# Side-chain changes in a minibinder against an Actinomycetes secreted protein

A tryptophan sits in a loop of the target, a secreted protein from Actinomycetes, and two tyrosines of an 89-residue minibinder start out resting against it. Every structure and binding outcome here comes from computation, not experiment.

Target sequence: MTHPNPFLFLDVDGPLIPFGGPAREFSPSENLPNPLLARVNPALGPRLLSLGCDLVWATTWMADANDCLSPLLGLPDLPVLTWPDSEDDDTRLHWKTPAIVAHAAGRPFVWVDDEITGADRTWVVNHHPGPALLHAVPPSIGLTAHDLDDIATWLREPGITQP

Starting binder: KLSYEQIYAIVLLTAEEMAEKYPEFAESFLKLAKKIFGAAARAGKVTSEFFAKLAPEKLEKFLADEKYSEAEKAAMKEYAEEVKKLLLQ

Predicted complex (target, then binder):
């Protein structure tokens, strides 16, 4: 009997477009509609695909991530996480967290983001019945090959992708 | 009319420029930038006019906490005004 793949919920701002530190550019910015897109490392795309997860955009870019990020990374169009509209942002819990758990619906998942806190980790433990990896990255550096190696290691643990 | 990605670039690049100008307040500029983006995304309102109105409103709430020095408040106001100017050009 096969198990469904884990999800990987992927943020853009920080993990794929680093900010607040020394910027590295991987392509000429004058050829891009947005100069920040030059910061995207295209080598991450094949690495993300190799993880064997169902990738989901979990980003304020919403569907624009498929127009702007997916082509740069060599990714197909991905499903886009949505959440209820709200003008209240004064909670400790990241506003994506309940939406991620609802979308996962008990399936194992990885969440890559720069804004994950202890409150998010506690909430996920209390509300998600399956395994979850909340993988925080520094926004000034973003997602690295080492991060992807760590994620791949977690995905190989018993009960994550195989019985 | 500015797209989401153009608004994003204006808000974030301006925060990085302010962080170079006032390195002692760098974390505050980036935090405010992320609050502005988060609020706009949650509201489903991604127009330059909404962002230009939102930046001063979020600044006022952010700076209501009296822990910020007058120098930091002034720098954050400079950031918010530059963003507003660029979004409404």
């Amino acid at each position: 009997m096969t198990h469904p793949n884990p999800f990987l919920f992927l943020d853009v701002d920080g993990p794929l477009i680093p900010f607040g530190g020394p910027a590295r550019e991987f392509s000429p910015s004058e050829n891009l509609p947005n100069p920040l897109l030059a910061r995207v490392n295209p080598a991450l795309g094949p690495r993300l695909l190799s993880l064997g997860c169902d990738l989901v955009w979990a980003t304020t870019w919403m569907a624009d991530a498929n127009d702007c990020l997916s082509p740069l990374l060599g990714l197909p169009d991905l499903p886009v996480l949505t959440w209820p509209d709200s003008e209240d942002d004064d909670t400790r819990l990241h506003w994506k967290t309940p939406a991620i758990v609802a979308h996962a619906a008990g399936r194992p998942f990885v969440w890559v983001d720069d804004e994950i806190t202890g409150a998010d980790r506690t909430w996920v433990v209390n509300h998600h019945p399956g395994p979850a990896l909340l993988h925080a990255v520094p926004p000034s550096i973003g997602l690295t090959a080492h991060d992807l190696d760590d994620i791949a290691t977690w995905l190989r643990e018993p009960g994550i992708t195989q019985p | 009319k500015l797209s989401y990605e153009q608004i994003y670039a204006i808000v974030l690049l301006t925060a990085e420029e302010m962080a170079e100008k006032y390195p002692e307040f760098a974390e505050s500029f980036l935090k405010l930038a992320k609050k502005i983006f988060g609020a706009a995304a949650r509201a489903g309102k991604v127009t330059s006019e909404f962002f230009a109105k939102l930046a001063p409103e979020k600044l006022e709430k952010f700076l209501a906490d009296e822990k910020y020095s007058e120098a930091e408040k002034a720098a954050m106001k400079e950031y918010a005004e530059e963003v507003k100017k660029l979004l409404l050009q």

That tryptophan is target W61. All changes are made in the binder, and each variant is built on and compared with the baseline, the best design so far.

## 1. K34N and A43L

Binder K34, in helix 2, lies against target F19 and forms salt bridges with target D114 and E115. Binder A43 grazes target D85, S86 and E87. Does K34N with A43L impair predicted binding?

Yes, binding is predicted to weaken, so the baseline stays. The variant cannot be placed reliably on the target, leaving its contacts unknown. Losing the lysine's charge is a plausible cause, though A43L may contribute.

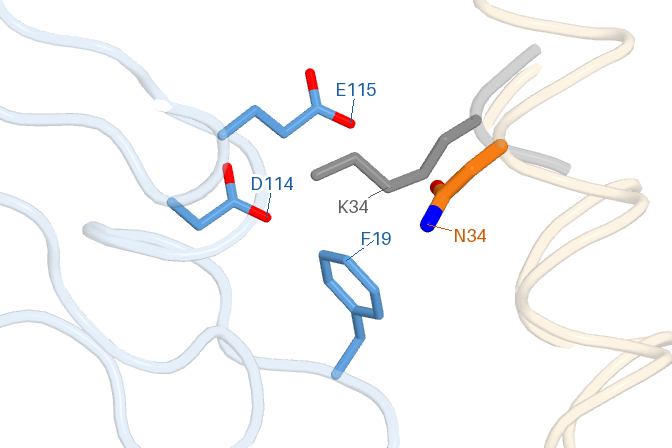
K34N beside target F19, D114 and E115, with the old side chain gray, the new one orange and target residues blue. The close-ups each come from a single predicted structure, whose polar contacts are dashed; a bond that most other predictions lack is treated as absent in the text.

## 2. K34A and K45R

Binder K34 pairs with target D114 and E115, and binder loop residue K45 with target E87. Which direction does predicted binding move with K34A and K45R?

Downward, and neither change is kept. The alanine only brushes target E115, and the arginine finds no lasting partner. Both positions lose salt bridges, so either could be responsible.

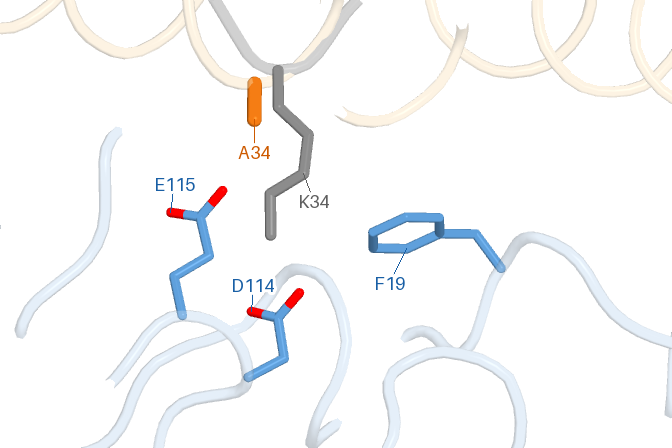
K34A with target F19, D114 and E115.

## 3. Q6F

Binder Q6, in helix 1, has no consistent contact with the target. Does Q6F hurt predicted binding?

Yes, badly, and glutamine stays. No dependable pose emerges for this variant, so contacts cannot explain the drop.

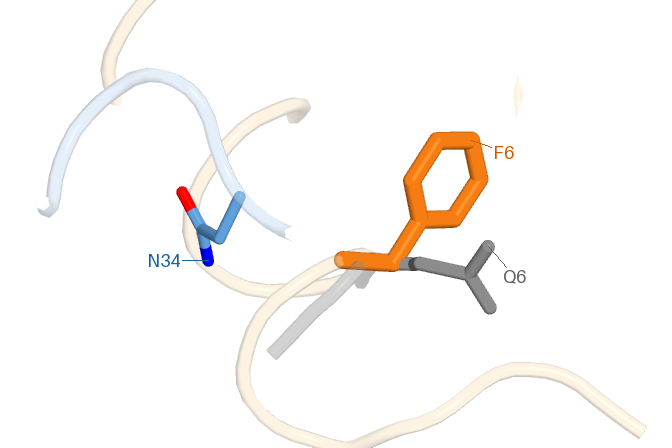
Q6F near target N34.

## 4. G44R

Binder G44 sits in a loop, just reaching target D85. Does G44R impair predicted binding?

No, it is left about intact, and the baseline stands. The arginine forms a salt bridge with target D85 and a hydrogen bond to the backbone of target W83. However, binder R42 and K45 lose their salt bridges to target D89 and E87, which may cancel the gain.

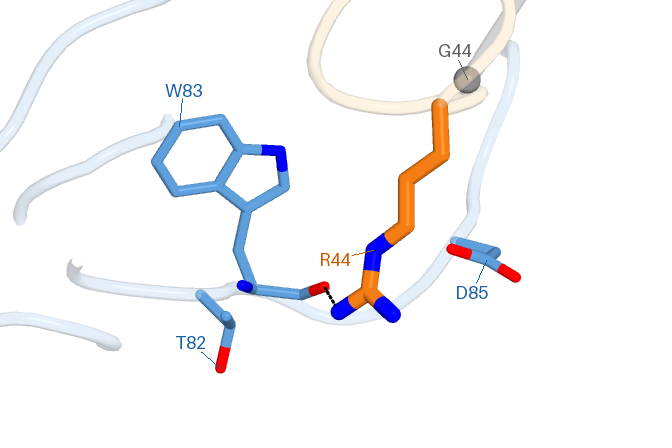
G44R with target T82, W83 and D85.

## 5. E5S and Y8L

In helix 1, binder E5 touches target N34, W61 and C68, close to the like charge of target D64. Binder Y8 hydrogen-bonds to target D13 and leans on target L36 and W61. Which direction does predicted binding move with E5S and Y8L?

Upward, and this variant becomes the baseline. The serine keeps a backbone hydrogen bond to target N34 and adds one through its side chain. The leucine keeps the tyrosine's neighbours without its hydrogen bond, and binder K45 loses its salt bridge. Less repulsion from target D64 may explain the gain, but neither change is tested alone.

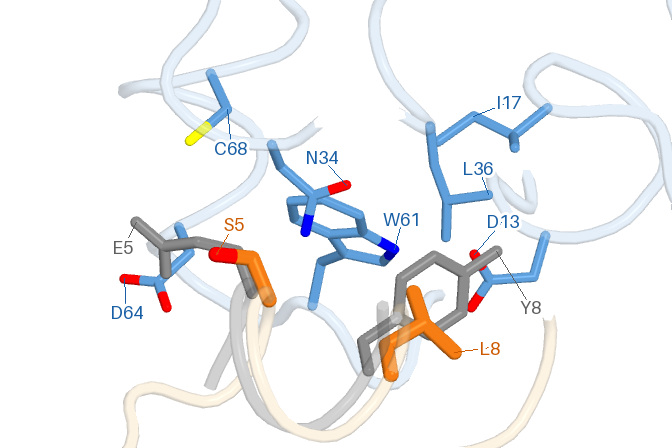
E5S and Y8L among target D13, N34, L36, W61 and D64.

## 6. V46T

Binder V46, in the loop after helix 2, makes no lasting target contact. Does V46T hurt predicted binding?

No, it helps greatly, and T46 joins the baseline. The threonine only grazes target M62, but binder Y4, L13 and F37 gain packing against target M62, P35 and D13, respectively. Some helix 1 contacts lapse, including binder L8 against target D13. A polar residue of valine's size may settle the loop differently, though its own contact hardly explains so large a gain.

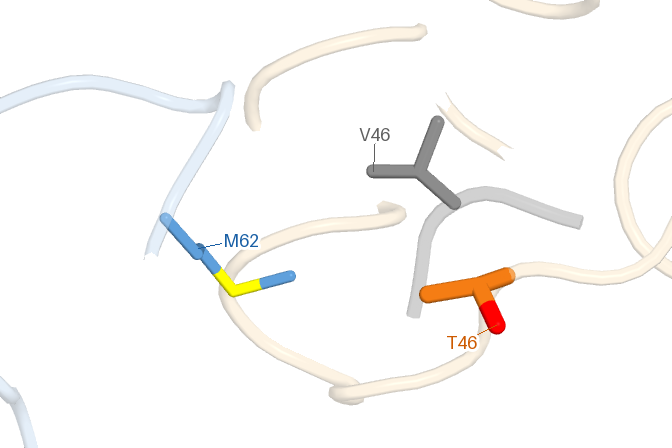
V46T beside target M62.

## 7. P56Q

Binder P56 lies in helix 3, without a steady target partner. Does P56Q impair predicted binding?

No, it improves it, and the change is carried forward. The glutamine also stays off the target, but binder K61 gains a salt bridge to target D89, and binder Y4 meets target D64. The effect is probably indirect: proline cannot donate a backbone hydrogen bond, and replacing it may let the helix adjust.

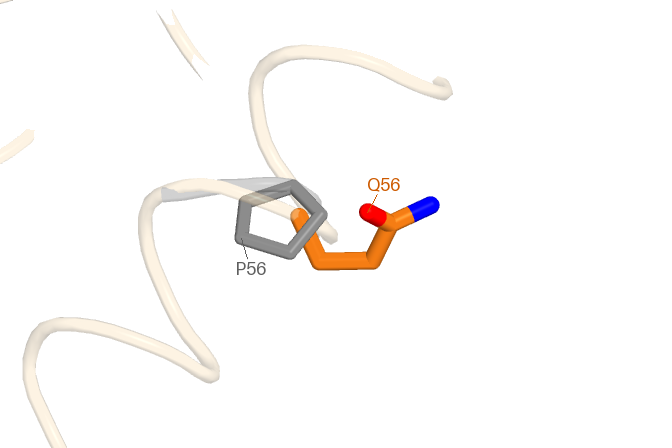
P56Q, with no target residue near enough to draw.

## 8. F37V and R42Y

In helix 2, binder F37 rests on target D13 and T60. Binder R42 lies against target W95, hydrogen-bonds to the target backbone at S86 and D88, and pairs with target D89. Which direction does predicted binding move with F37V and R42Y?

Sharply downward, so the baseline holds. The valine reaches only target T60. The tyrosine still touches the acidic loop and target W95 but cannot form the salt bridge. Lost charge and lost packing may both matter.

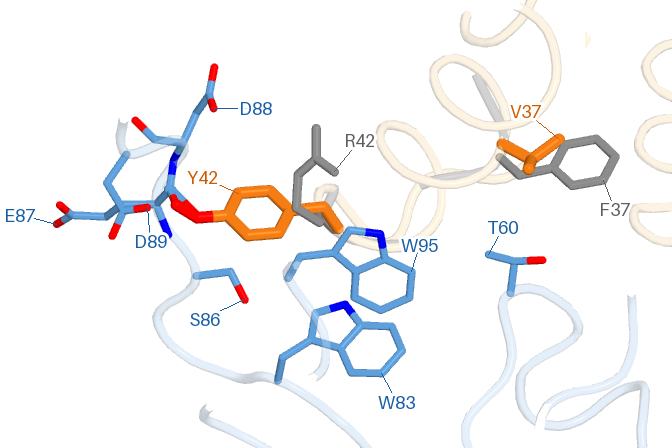
F37V and R42Y with target T60, S86, E87, D88, D89 and W95.

## 9. A9N and E16Y

In helix 1, binder A9 nestles against target N34 and L36. Binder E16 touches target F19, hydrogen-bonds to the backbone of target G20 and pairs with target R39. Does A9N with E16Y hurt predicted binding?

Yes, severely, and both are dropped. The asparagine hydrogen-bonds to target N34, while the tyrosine lies against target F19, L36 and R39 with no salt bridge. The binder shifts, and its Y4 loses packing against target T60, W61 and D64. Added bulk or lost charge could drive that shift.

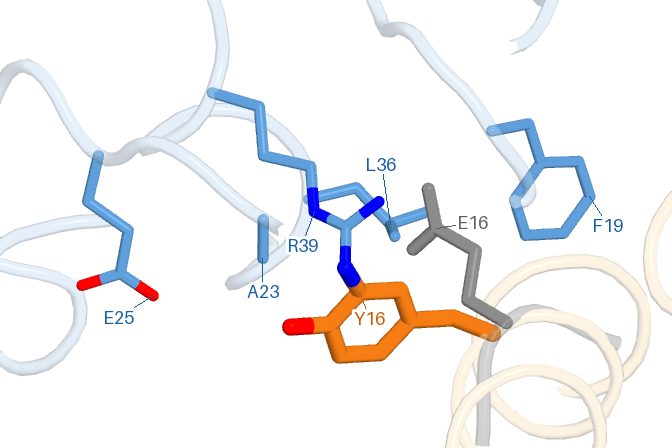
E16Y near target F19, L36 and R39, with the old binder laid onto the new pose.

## 10. G38D

Binder G38, in helix 2, lightly touches target T60 and W95. Does G38D impair predicted binding?

Yes, heavily, so glycine stays. The aspartate presses against target W95 but brings its negative charge close to target E115, and binder Y4 loses contact with target M62 and D64. Repulsion and crowding are both likely causes.

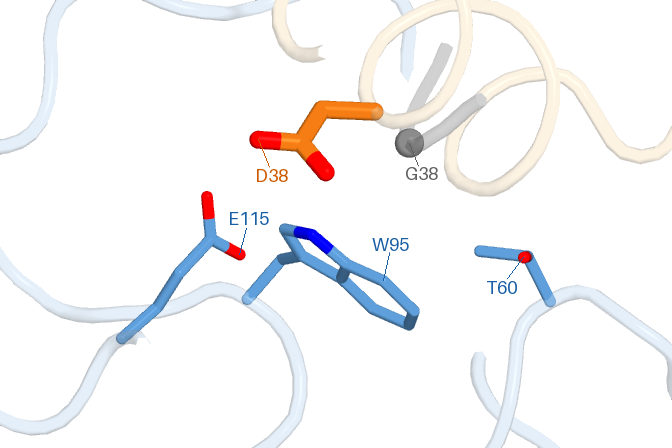
G38D with target T60, W95 and E115.

## 11. E27D and A74E

Neither binder E27, in helix 2, nor binder A74, in helix 4, steadily touches the target. Which direction does predicted binding move with E27D and A74E?

Nowhere; it stays about flat, and the baseline is retained. Both new residues remain outside the interface, which probably explains the tolerance.

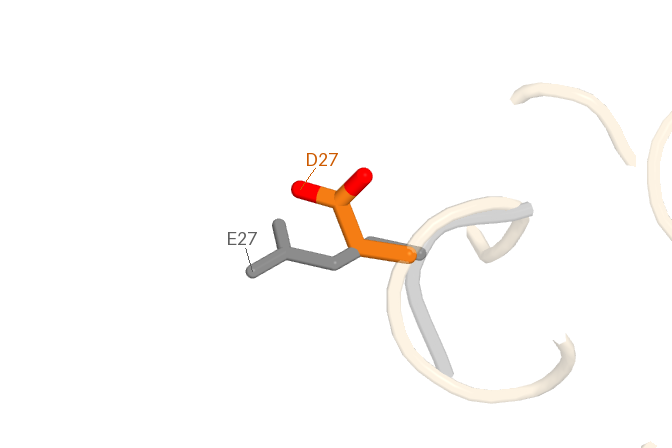
E27D, with no target residue within drawing distance.

## 12. A41M and R42Y

Binder A41 tucks among target T60, W83 and W95, its backbone hydrogen-bonded to that W83. Binder R42 holds the target loop from S86 to D89. Does A41M with R42Y hurt predicted binding?

Yes, by a wide margin, and neither is kept. The methionine meets target M62 and W83, and the tyrosine meets target W83 and P84. Neither touches target W95, and the salt bridge is gone. Methionine may be too large here, but losing arginine could also account for the fall.

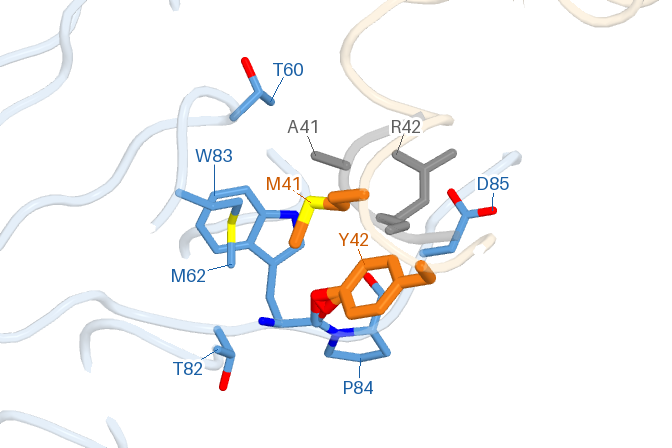
A41M and R42Y near target T60, M62, W83 and P84, with the old binder laid onto the new pose.

## 13. L30Y and A80V

Binder L30, in helix 2, covers target F19 and G20, while binder A80, in helix 4, has no regular target contact. Does L30Y with A80V impair predicted binding?

No, it is left much as it was, and the baseline stays. The tyrosine covers the same residues, and the valine stays off the target. Elsewhere, binder Q6 gains a hydrogen bond to the backbone of target P33 as some helix 2 contacts lapse. Position 30 seems to have room for a ring.

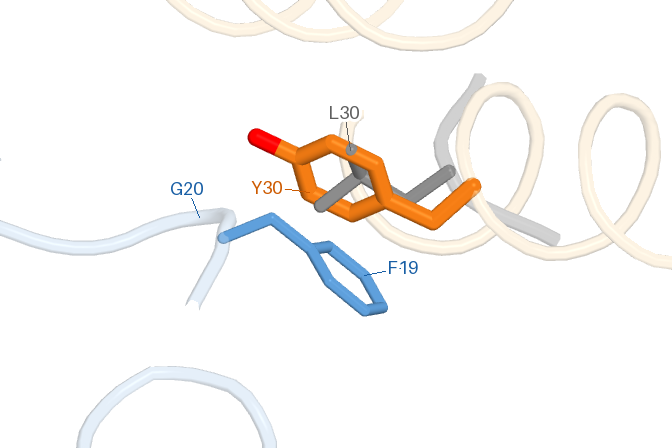
L30Y with target F19 and G20.

## 14. S5K and T46I

Binder S5 hydrogen-bonds to target N34 and touches target W61, while binder T46 skims target M62. Which direction does predicted binding move with S5K and T46I?

Far downward, so both are set aside. The lysine spreads over target P33, N34, W61 and C68 but lacks serine's side-chain hydrogen bond. The isoleucine has no steady contact, and binder Y4 loses target M62 and D64. Both positions may prefer small polar residues, as variants 5 and 6 suggest, though their effects here cannot be separated.

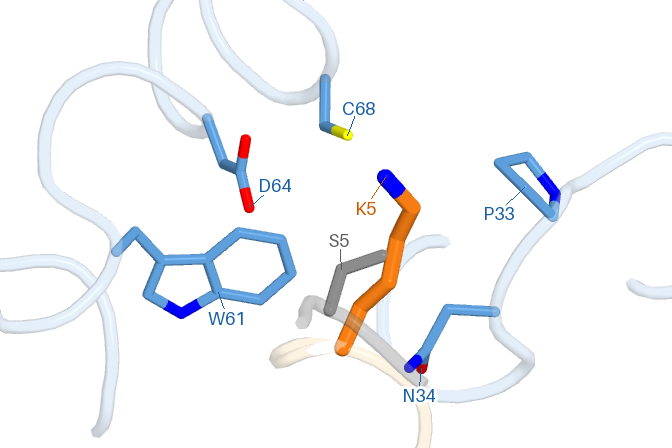
S5K among target P33, N34, W61, D64 and C68.

## 15. K34V and G38N

Binder K34 bridges target D114 and E115, and one turn along, binder G38 brushes target T60 and W95. Does K34V with G38N hurt predicted binding?

Yes, greatly, and the baseline holds. The valine keeps only target F19. The asparagine hydrogen-bonds to target E115, and binder K45 regains its salt bridge, but these evidently fail to compensate. Lost charge at 34, added bulk at 38, or both may be responsible.

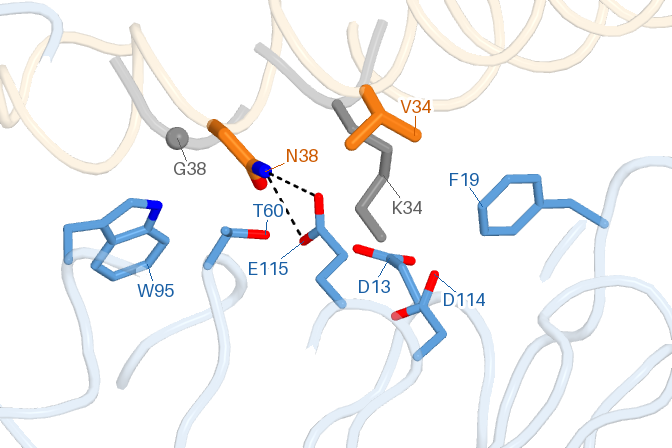
K34V and G38N with target F19, T60, W95, D114 and E115.

## 16. A41D

Binder A41 fits its methyl group among target T60, W83 and W95. Does A41D impair predicted binding?

Yes, strongly, so alanine stays. The aspartate hydrogen-bonds to target W83 and still touches target T60, but leaves target W95. Binder Y4 and L13 also lose contacts. A larger, charged group probably suits this aromatic niche poorly.

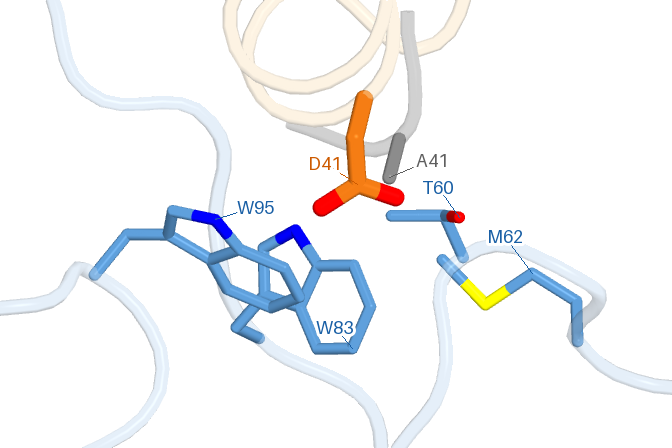
A41D with target T60, M62, W83 and W95.

## 17. R42W

Binder R42 combines packing against target W95, hydrogen bonds to the target's loop backbone and a salt bridge to target D89. Which direction does predicted binding move with R42W?

Steeply downward, and arginine is retained. The tryptophan gives up those contacts to lie against target W83, P84 and D85. This lone change, like both R42Y variants, suggests that a ring cannot replace arginine's charge and reach.

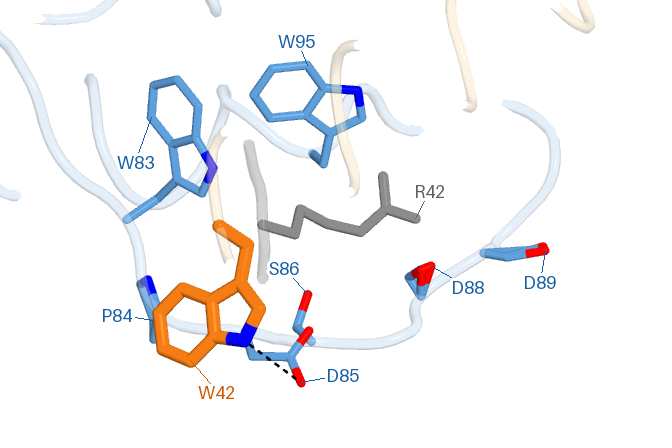
R42W with target W83, P84, D85, D89 and W95.

## 18. K34R

Binder K34 rests on target F19 while pairing with target D114 and E115. Does K34R hurt predicted binding?

No, it is essentially unchanged, and the baseline keeps lysine. The arginine preserves the packing and both salt bridges. Positive charge seems to be what matters, although every uncharged replacement here comes with a second change.

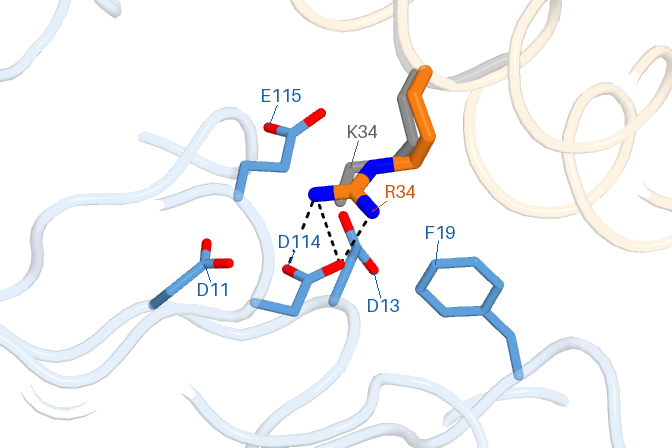
K34R with target F19, D114 and E115.

## What the target wants from a binder

The best design is variant 7, carrying E5S, Y8L, V46T and P56Q. It is predicted to bind far better than the start, with a confidently modelled interface.

Final binder: KLSYSQILAIVLLTAEEMAEKYPEFAESFLKLAKKIFGAAARAGKTTSEFFAKLAQEKLEKFLADEKYSEAEKAAMKEYAEEVKKLLLQ

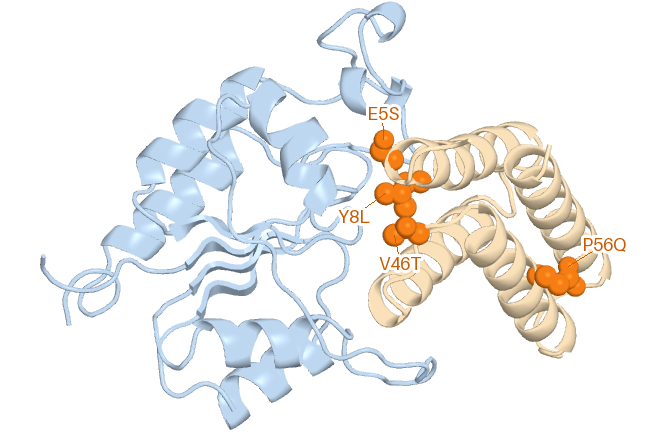
The whole final complex, with the target pale blue, the binder pale orange and side chains that differ from the start as orange spheres.

Along binder helix 1, the predictions favor Y4 and L8 against target W61, a small neutral hydrogen-bonding residue at 5 for target N34, and nonpolar A9, L12 and L13 around target L36. An acid at binder position 16 complements target R39.

Along helix 2, they favor lysine or arginine at 34 for target D114 and E115, and arginine at 42 for target D89, which binder K58 and K61 also engage. Leucine or tyrosine serves at 30, with phenylalanine at 37, glycine at 38 and alanine at 41. Beyond the main contacts, threonine at 46 and glutamine at 56 each improve predicted binding.

The clearest things to avoid are aspartate at binder position 38 or 41, tryptophan at 42 and phenylalanine at 6. With less certainty, because the changes come in pairs, the predictions also disfavor removing the charge at 16 or 34, enlarging 5 or 9, and shrinking 37.